# Mutations in an antibody Fv designed against a DUF4810 protein

The target is a DUF4810 domain-containing protein from Porphyromonas.

Target sequence (residues unprefixed): MRHLYPVRGVLCALGALLLSSCATTPSLYGWGNYEATSYAVAKTPSEQNLQRLIQVYEELITHPKGTRQLPPPGICAEYGYLLIKQGKPEEGRKLLEREIALYPESSIFIQTLLKRLF

Starting Fv (heavy chain H:, light chain L:, each numbered sequentially): VH: EVQLVESGGGVVQPGRSLRLSCAASGFTDDNYNAHWVRQAPGKGPEWVAVIYGERDIPHSADSVKGRFTISRDNSFNTLYLQMNSLGPEDTAVYYCARNGDSDEGYGYFGALDFWGQGTLVTVSS VL: QSVLTQPPSVSGAPGQRVTISCTGSSSGIGSLGRVHWYQQLPGRAPKLLIFDNKRRSSGVPDRFSGSKSGTSASLAITGLQTEDEAYYYCQSLHAAFMELVFGGGTKVTVL

The predicted pose of the binder on its target:
Amino acid sequence: MRHLYPVRGVLCALGALLLSSCATTPSLYGWGNYEATSYAVAKTPSEQNLQRLIQVYEELITHPKGTRQLPPPGICAEYGYLLIKQGKPEEGRKLLEREIALYPESSIFIQTLLKRLF
Amino acid sequence: EVQLVESGGGVVQPGRSLRLSCAASGFTDDNYNAHWVRQAPGKGPEWVAVIYGERDIPHSADSVKGRFTISRDNSFNTLYLQMNSLGPEDTAVYYCARNGDSDEGYGYFGALDFWGQGTLVTVSS
Amino acid sequence: QSVLTQPPSVSGAPGQRVTISCTGSSSGIGSLGRVHWYQQLPGRAPKLLIFDNKRRSSGVPDRFSGSKSGTSASLAITGLQTEDEAYYYCQSLHAAFMELVFGGGTKVTVL
């Protein structure tokens, strides 16, 4: 049995209609702190910010949330590229190939990148 | 109430093929990751393969890559493992397993909350 | 390296506490890996006991608890009972390969 995604009531504005509640539609993917953390790296590329982004990548890959229960689109590719730059080309290549398998629409882009990197 | 039942195991000669099935019942969704996990005699479990979510994306361990193929027929809630070019190292109990509740943070390779009883595959001359 | 290392056996008398360690390489279950624990009774399939490092599966008594620190995780059984005699396996995910990895198992013997 699979748990239902949380449905959370949002206060409706009308007092006489407070008997109803609003539901939150669950997202296909859970992004965690990706947006803020990736922005911080882009703006101020420090070792500390990079380590926080690596933590976000690993959490999104190893404990994906959202209704699809998959790493969000692009995450495997971004982390794979980073691993290659950090001198871990085998691990990085596998993540780039995984991005294609999970999201075939990225195939042309990722294959072009793989040819450049290997 | 909820069940996973493996079948198709048996004794086969090296180099032969075998197809395992896993029938699922009592589940109310079909958007889940399903796995094959094997356990050789006296050893711990070894992950073999997964088929991911609603897109049915297969992925298998390097030790069986090219020889084993995972697939799923959602019309009949059935998971398959096609095993080709079997060798003695493939002798094991084969379990099908799936993840549990997704809103608890279980994900793509989360914990395996449901397991079948296993089916024994013996590769012997 | 994704090998998860467990002691091959631990033992305790009824009522005692036993702990089982699960140690990965720095790239295995690292600081970010989630660890799950399974109990396997003889002749049975593994059963999920603890997930997400410390959360108990449904129906699991609170005498089972899990924890994780760095690349090491631990399962504790307090108030040891004879029915706790089983094999226990830790499991995690290798992030870079997106593959499940299991420990070799620990036999718990109740004296």

All structures and outcomes here are computed predictions, untested by experiment.

## 1. H:D101W

The CDR-H3 mutation H:D101W leaves the prediction essentially unchanged, and the starting design remains the reference. The aspartate lies against target histidine H3 and hydrogen-bonds to its backbone, whereas the tryptophan only grazes Q69. The original hydrogen bond therefore appears dispensable.

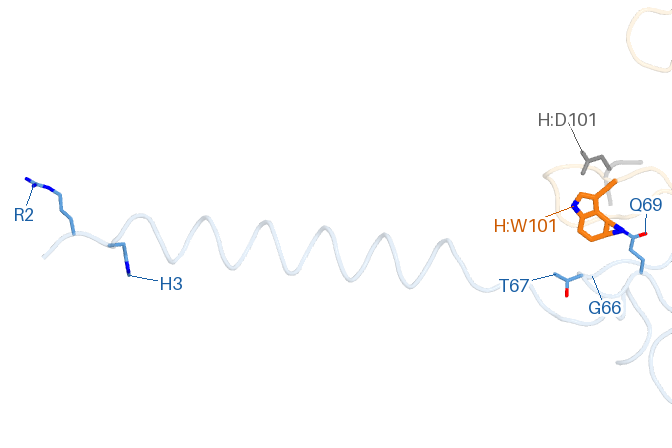
H:D101W near target residues H3 and Q69, with the old side chain in gray, the new one in orange and the target in blue. The close-ups each come from a single predicted structure, whose polar contacts are dashed; some don't hold up in repeat predictions, and the text doesn't count them.

## 2. H:E54D, H:E104N and L:L32Y

Combining H:E54D, H:E104N and L:L32Y makes no clear difference to the calculation, so the reference stands. In CDR-H2, the shorter H:D54 still touches R68 but loses the salt bridge. H:104 has no stable target contact in either form, and in CDR-L1, L:Y32 keeps the leucine's contact with Q55 while giving up E58.

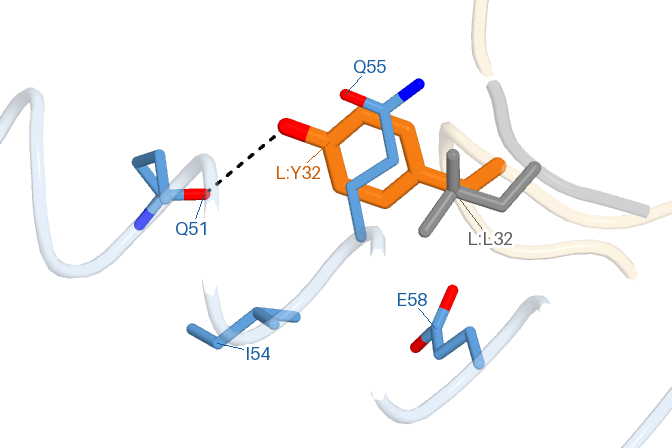
L:L32Y with target residues Q55 and E58.

## 3. H:Y108N and H:G110N

The CDR-H3 pair H:Y108N and H:G110N is predicted to strengthen binding and becomes the reference. Where the tyrosine simply rests on P64, H:N108 adds a main-chain hydrogen bond to it and also touches and hydrogen-bonds to Q69. H:N110 bonds to the T62 backbone, where glycine had no lasting contact.

Small polar residues plausibly suit this accessible stretch of target backbone. However, the pose also shifts, bringing H:F109 against H63, and neither mutation can be credited alone.

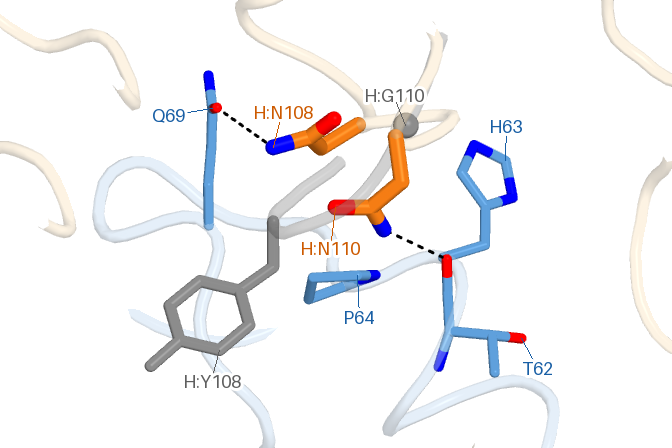
H:Y108N and H:G110N with target residues T62, H63, P64 and Q69, the old binder superimposed on the new pose.

## 4. H:Y106S, L:S31R and L:G33K

The variant carrying H:Y106S, L:S31R and L:G33K comes out ahead in the prediction, and all three mutations are kept. Two previously unengaged CDR-L1 positions now reach a target helix: L:R31 and L:K33 both hydrogen-bond to Q55, and the lysine lies along E58, E59 and T62. In CDR-H3, H:S106 trades a marginal contact with K65 for a bond from its backbone to H63. Long, positive side chains should complement the acidic helix, though their share of the gain is not isolated.

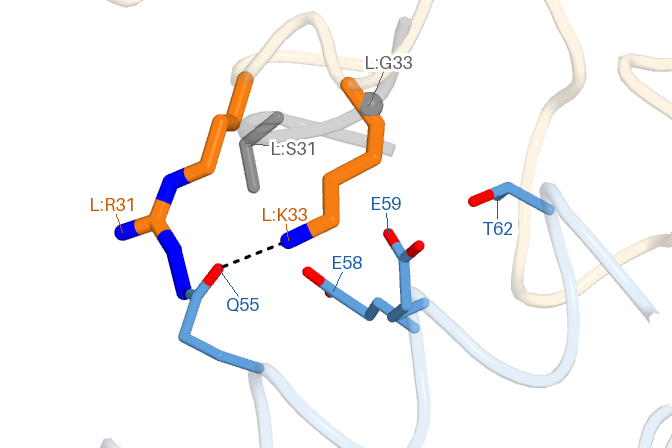
L:G33K and L:S31R with target residues Q55, E58, E59 and T62.

## 5. H:H59Q, H:F109T and L:M98L

Together, H:H59Q, H:F109T and L:M98L are strongly disfavored by the calculation and are dropped. The CDR-H2 histidine hydrogen-bonds to R98 and rests against it, while glutamine hardly reaches it. H:T109 contacts Q69 instead of H63. In CDR-L3, L:L98 retains I61 and R98 but loses P71 and L102, perhaps because branched leucine lacks methionine's reach. Any of these losses could contribute.

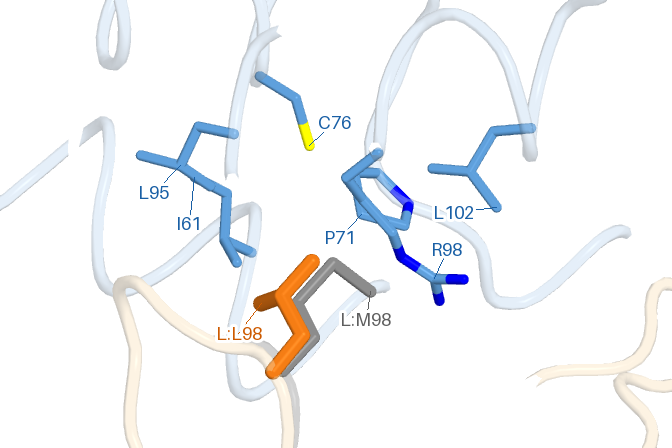
L:M98L among target residues I61, P71, R98 and L102.

## 6. L:A95P

On its own, L:A95P is superior by the score and enters the reference. The CDR-L3 alanine only skims E58, I61, T62 and L95, whereas proline settles against E58. Nearby, L:H94 gains contact with E91, although L:M98 loses L102. The proline ring may both improve the local fit and restrain the loop in a suitable shape.

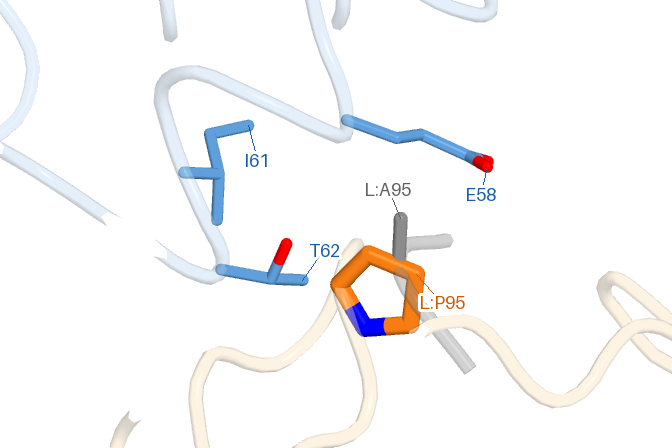
L:A95P beside target residues E58, I61 and T62.

## 7. H:D101F, L:L93Y and L:A96I

With H:D101F, L:L93Y and L:A96I, the prediction is about level with the reference, which is retained. H:F101 merely brushes Q69, and L:Y93 covers I61 and T62 as leucine does. L:I96 extends alanine's contacts with E91 and L95 to Y79 and L83. Losses elsewhere, including those of L:H94 and L:F97 with E91, may offset the added hydrophobic packing.

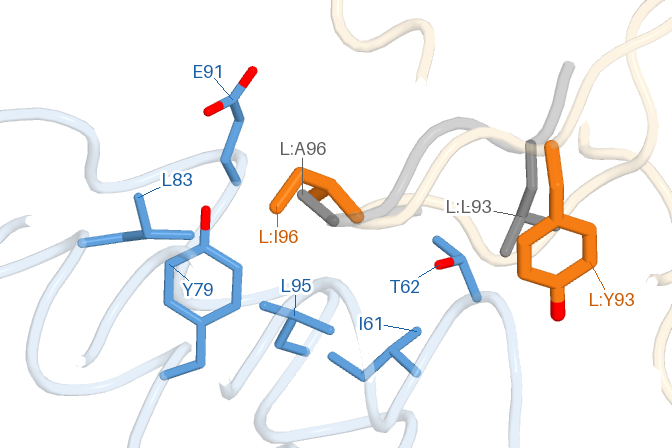
L:A96I and L:L93Y with target residues I61, T62, Y79, L83, E91 and L95.

## 8. H:R55L, H:H59D and L:P95Q

The set H:R55L, H:H59D and L:P95Q is predicted to weaken binding greatly and is not adopted. In CDR-H2, H:L55 removes a positive charge near R68 but also the hydrogen bond to the L102 backbone. H:D59 forms a salt bridge with R98, and L:Q95 still touches E58 without proline's rigidity. The pose shifts and H:N108 loses its packing against P64, so apparently better charge pairing does not suffice here.

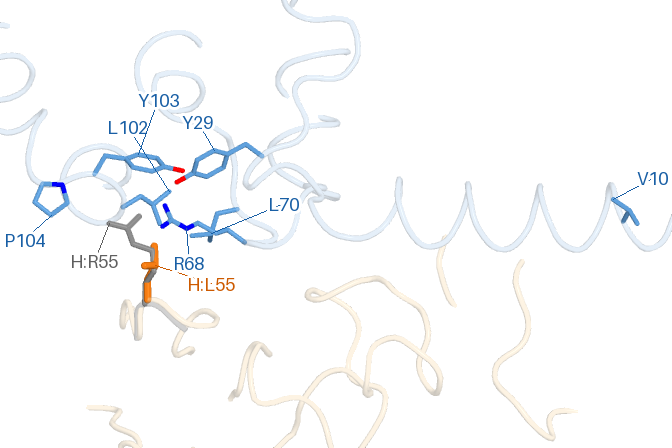
H:R55L near target residues R68, L70 and L102.

## 9. H:I57V, L:R34Y and L:H94D

Introducing H:I57V, L:R34Y and L:H94D puts the variant far behind in the prediction, leaving the reference in place. In CDR-L1, L:Y34 preserves contact with T62 and H63 but replaces the salt bridge to E59 with a hydrogen bond. L:D94 loses contact with E91, possibly through charge repulsion, while H:V57 keeps L102 and adds A101. The light-chain mutations both make the binder less positive beside target glutamates, a plausible cause.

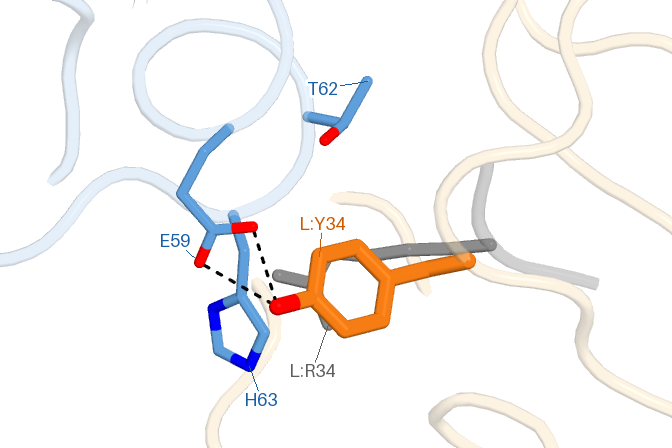
L:R34Y with target residues E59, T62 and H63.

## 10. H:N108Y, L:I29L and L:R34Q

The calculation heavily disfavors H:N108Y with L:I29L and L:R34Q, and none is carried forward. The restored H:Y108 sits against H63 instead of P64 and Q69, and L:29 stays out of contact. L:Q34 hydrogen-bonds to E59 and T62 but, being neutral, cannot form the salt bridge. The penalty could arise in either CDR-H3 or CDR-L1.

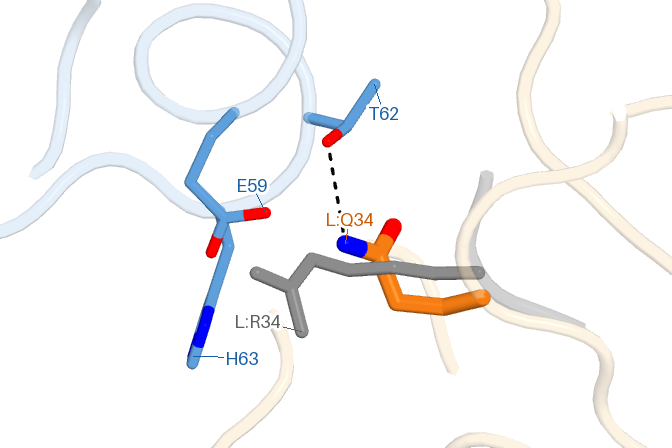
L:R34Q with target residues E59, T62 and H63.

## 11. H:N31D and L:R34Y

Pairing H:N31D with L:R34Y is markedly inferior by the score, so the reference is unchanged. In CDR-H1, H:D31 loses asparagine's hydrogen bond to the T67 backbone. L:Y34 again gives up the salt bridge to E59, and although L:K33 now forms one, the variant is not rescued. The recurring pattern suggests that L:R34 matters, with a possible further cost from H:N31D.

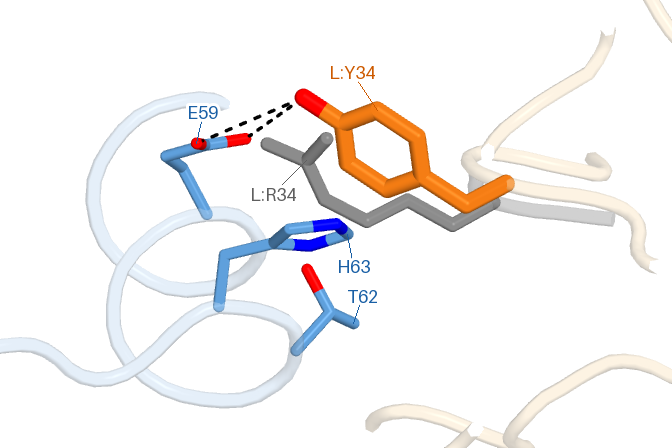
L:R34Y in this variant, beside target residues E59, T62 and H63.

## 12. H:R55Q, H:N108G and L:R34K

The combination of H:R55Q, H:N108G and L:R34K falls far behind in the prediction and is discarded. In the reference, H:R55 bonds to the L102 backbone, H:N108 lies against P64 and Q69, and L:R34 pairs with E59. The variant cannot be placed reliably on the target, so its contacts offer no explanation.

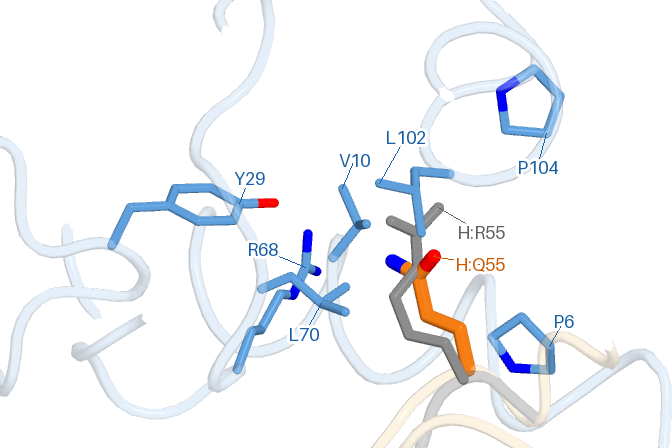
H:R55Q near target residues R68, L70 and L102, the variant superimposed on the earlier design's pose.

## 13. H:S102A, H:N108H and L:R34K

Much weaker binding is predicted for H:S102A, H:N108H and L:R34K, which are not retained. H:A102 cannot make serine's hydrogen bond to Q69, and H:H108 disengages from the target. L:K34 keeps the positive charge yet scarcely reaches E59 and H63. This suggests that arginine's length and broad guanidinium group matter as well as its charge, although the CDR-H3 losses may also count.

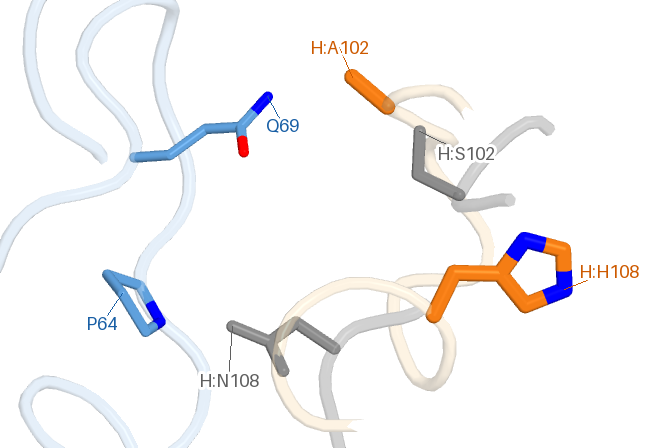
H:N108H and H:S102A with target residues P64 and Q69.

## 14. H:I57L, H:H59Y and L:F97Y

The variant with H:I57L, H:H59Y and L:F97Y is favored by the calculation and becomes the reference. H:L57 reaches P104 as well as L102. H:Y59 gives up histidine's hydrogen bond but lies against both R98 and A101. L:Y97 keeps its contacts with E90, E91 and K94, and R98 now hydrogen-bonds to H:Y52 and to the backbones of L:Y97 and L:M98. Fuller enclosure of R98 may explain the gain, which belongs to the mutations jointly.

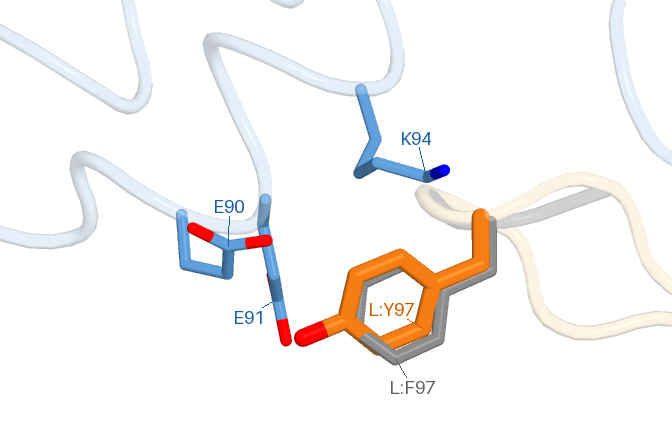
L:F97Y with target residues E90, E91 and K94.

## 15. H:Y59R, L:K33H and L:L93F

By the score, the variant bearing H:Y59R, L:K33H and L:L93F is far inferior, and it is set aside. H:R59 places a positive charge beside R98, which loses its hydrogen bonds to H:Y52 and L:M98. L:H33 retains E58 but loses Q55 and T62, while L:F93 keeps leucine's contacts. Since an aromatic residue at L:93 is tolerated in variant 7, the other two mutations are the likelier causes.

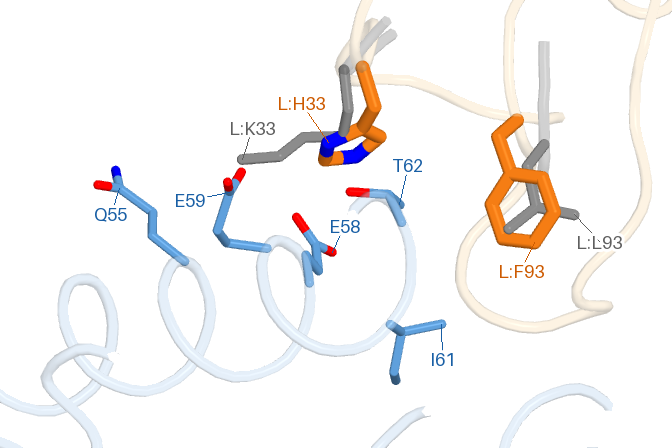
L:K33H and L:L93F with target residues Q55, E58, I61 and T62.

## 16. H:Y52R, H:E54D and H:D101T

Predicted binding is about the same with H:Y52R, H:E54D and H:D101T, so the reference is kept. H:R52 stays against L70 and bonds to the Q69 backbone, relinquishing R98 and L102. A new salt bridge between L:E99 and R98 may compensate. H:D54 preserves the salt bridge to R68 this time, and H:T101 makes only glancing contact with Q69.

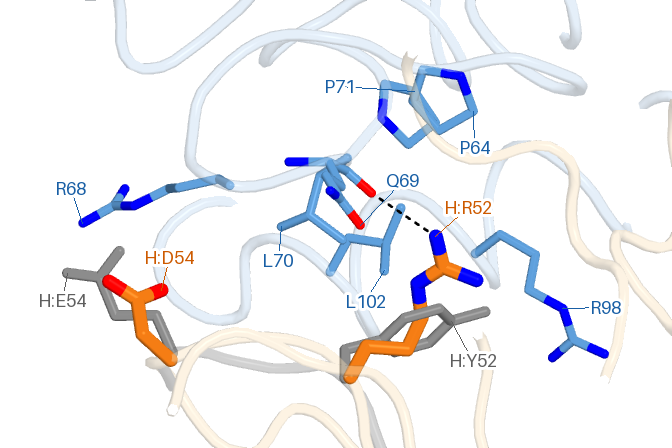
H:Y52R and H:E54D with target residues R68, Q69, L70, R98 and L102.

## Final design and the target's preferences

Variant 14 is the best overall, far ahead of the starting design in the prediction and with a confidently modelled interface. It carries H:I57L, H:H59Y, H:Y106S, H:Y108N, H:G110N, L:S31R, L:G33K, L:A95P and L:F97Y.

Final Fv: VH: EVQLVESGGGVVQPGRSLRLSCAASGFTDDNYNAHWVRQAPGKGPEWVAVIYGERDLPYSADSVKGRFTISRDNSFNTLYLQMNSLGPEDTAVYYCARNGDSDEGSGNFNALDFWGQGTLVTVSS VL: QSVLTQPPSVSGAPGQRVTISCTGSSSGIGRLKRVHWYQQLPGRAPKLLIFDNKRRSSGVPDRFSGSKSGTSASLAITGLQTEDEAYYYCQSLHPAYMELVFGGGTKVTVL

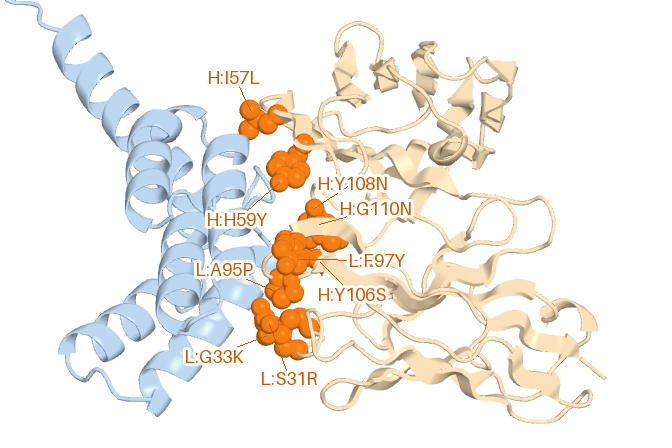
The final complex, with the target in pale blue, the binder in pale orange and side chains that differ from the start as orange spheres.

Against the helix bearing Q55, E58 and E59, the predictions favor long, positive side chains at L:31, L:33 and L:34. The most consistent evidence concerns L:R34: every variant replacing it, even with lysine, falls far behind, though always with other mutations present. Along T62 to Q69, the preference is for small polar residues at H:106, H:108 and H:110, with hydrogen bonds that involve the backbone of one or both partners.

Around R98 and L102, the predictions favor an aromatic residue at H:59, with leucine at H:57, tyrosine at L:97 and a flexible methionine at L:98 reaching toward I61, P71 and L95. Proline at L:95 provides the only gain traced to a single mutation.

Glutamine, aspartate or arginine at H:59 and replacements of H:R55 or H:N108 occur only in strongly disfavored combinations, so the predictions argue against them without isolating their effects. H:101 tolerates varied side chains, and added bulk at L:93 or L:96 brings no computed advantage in the combinations tried.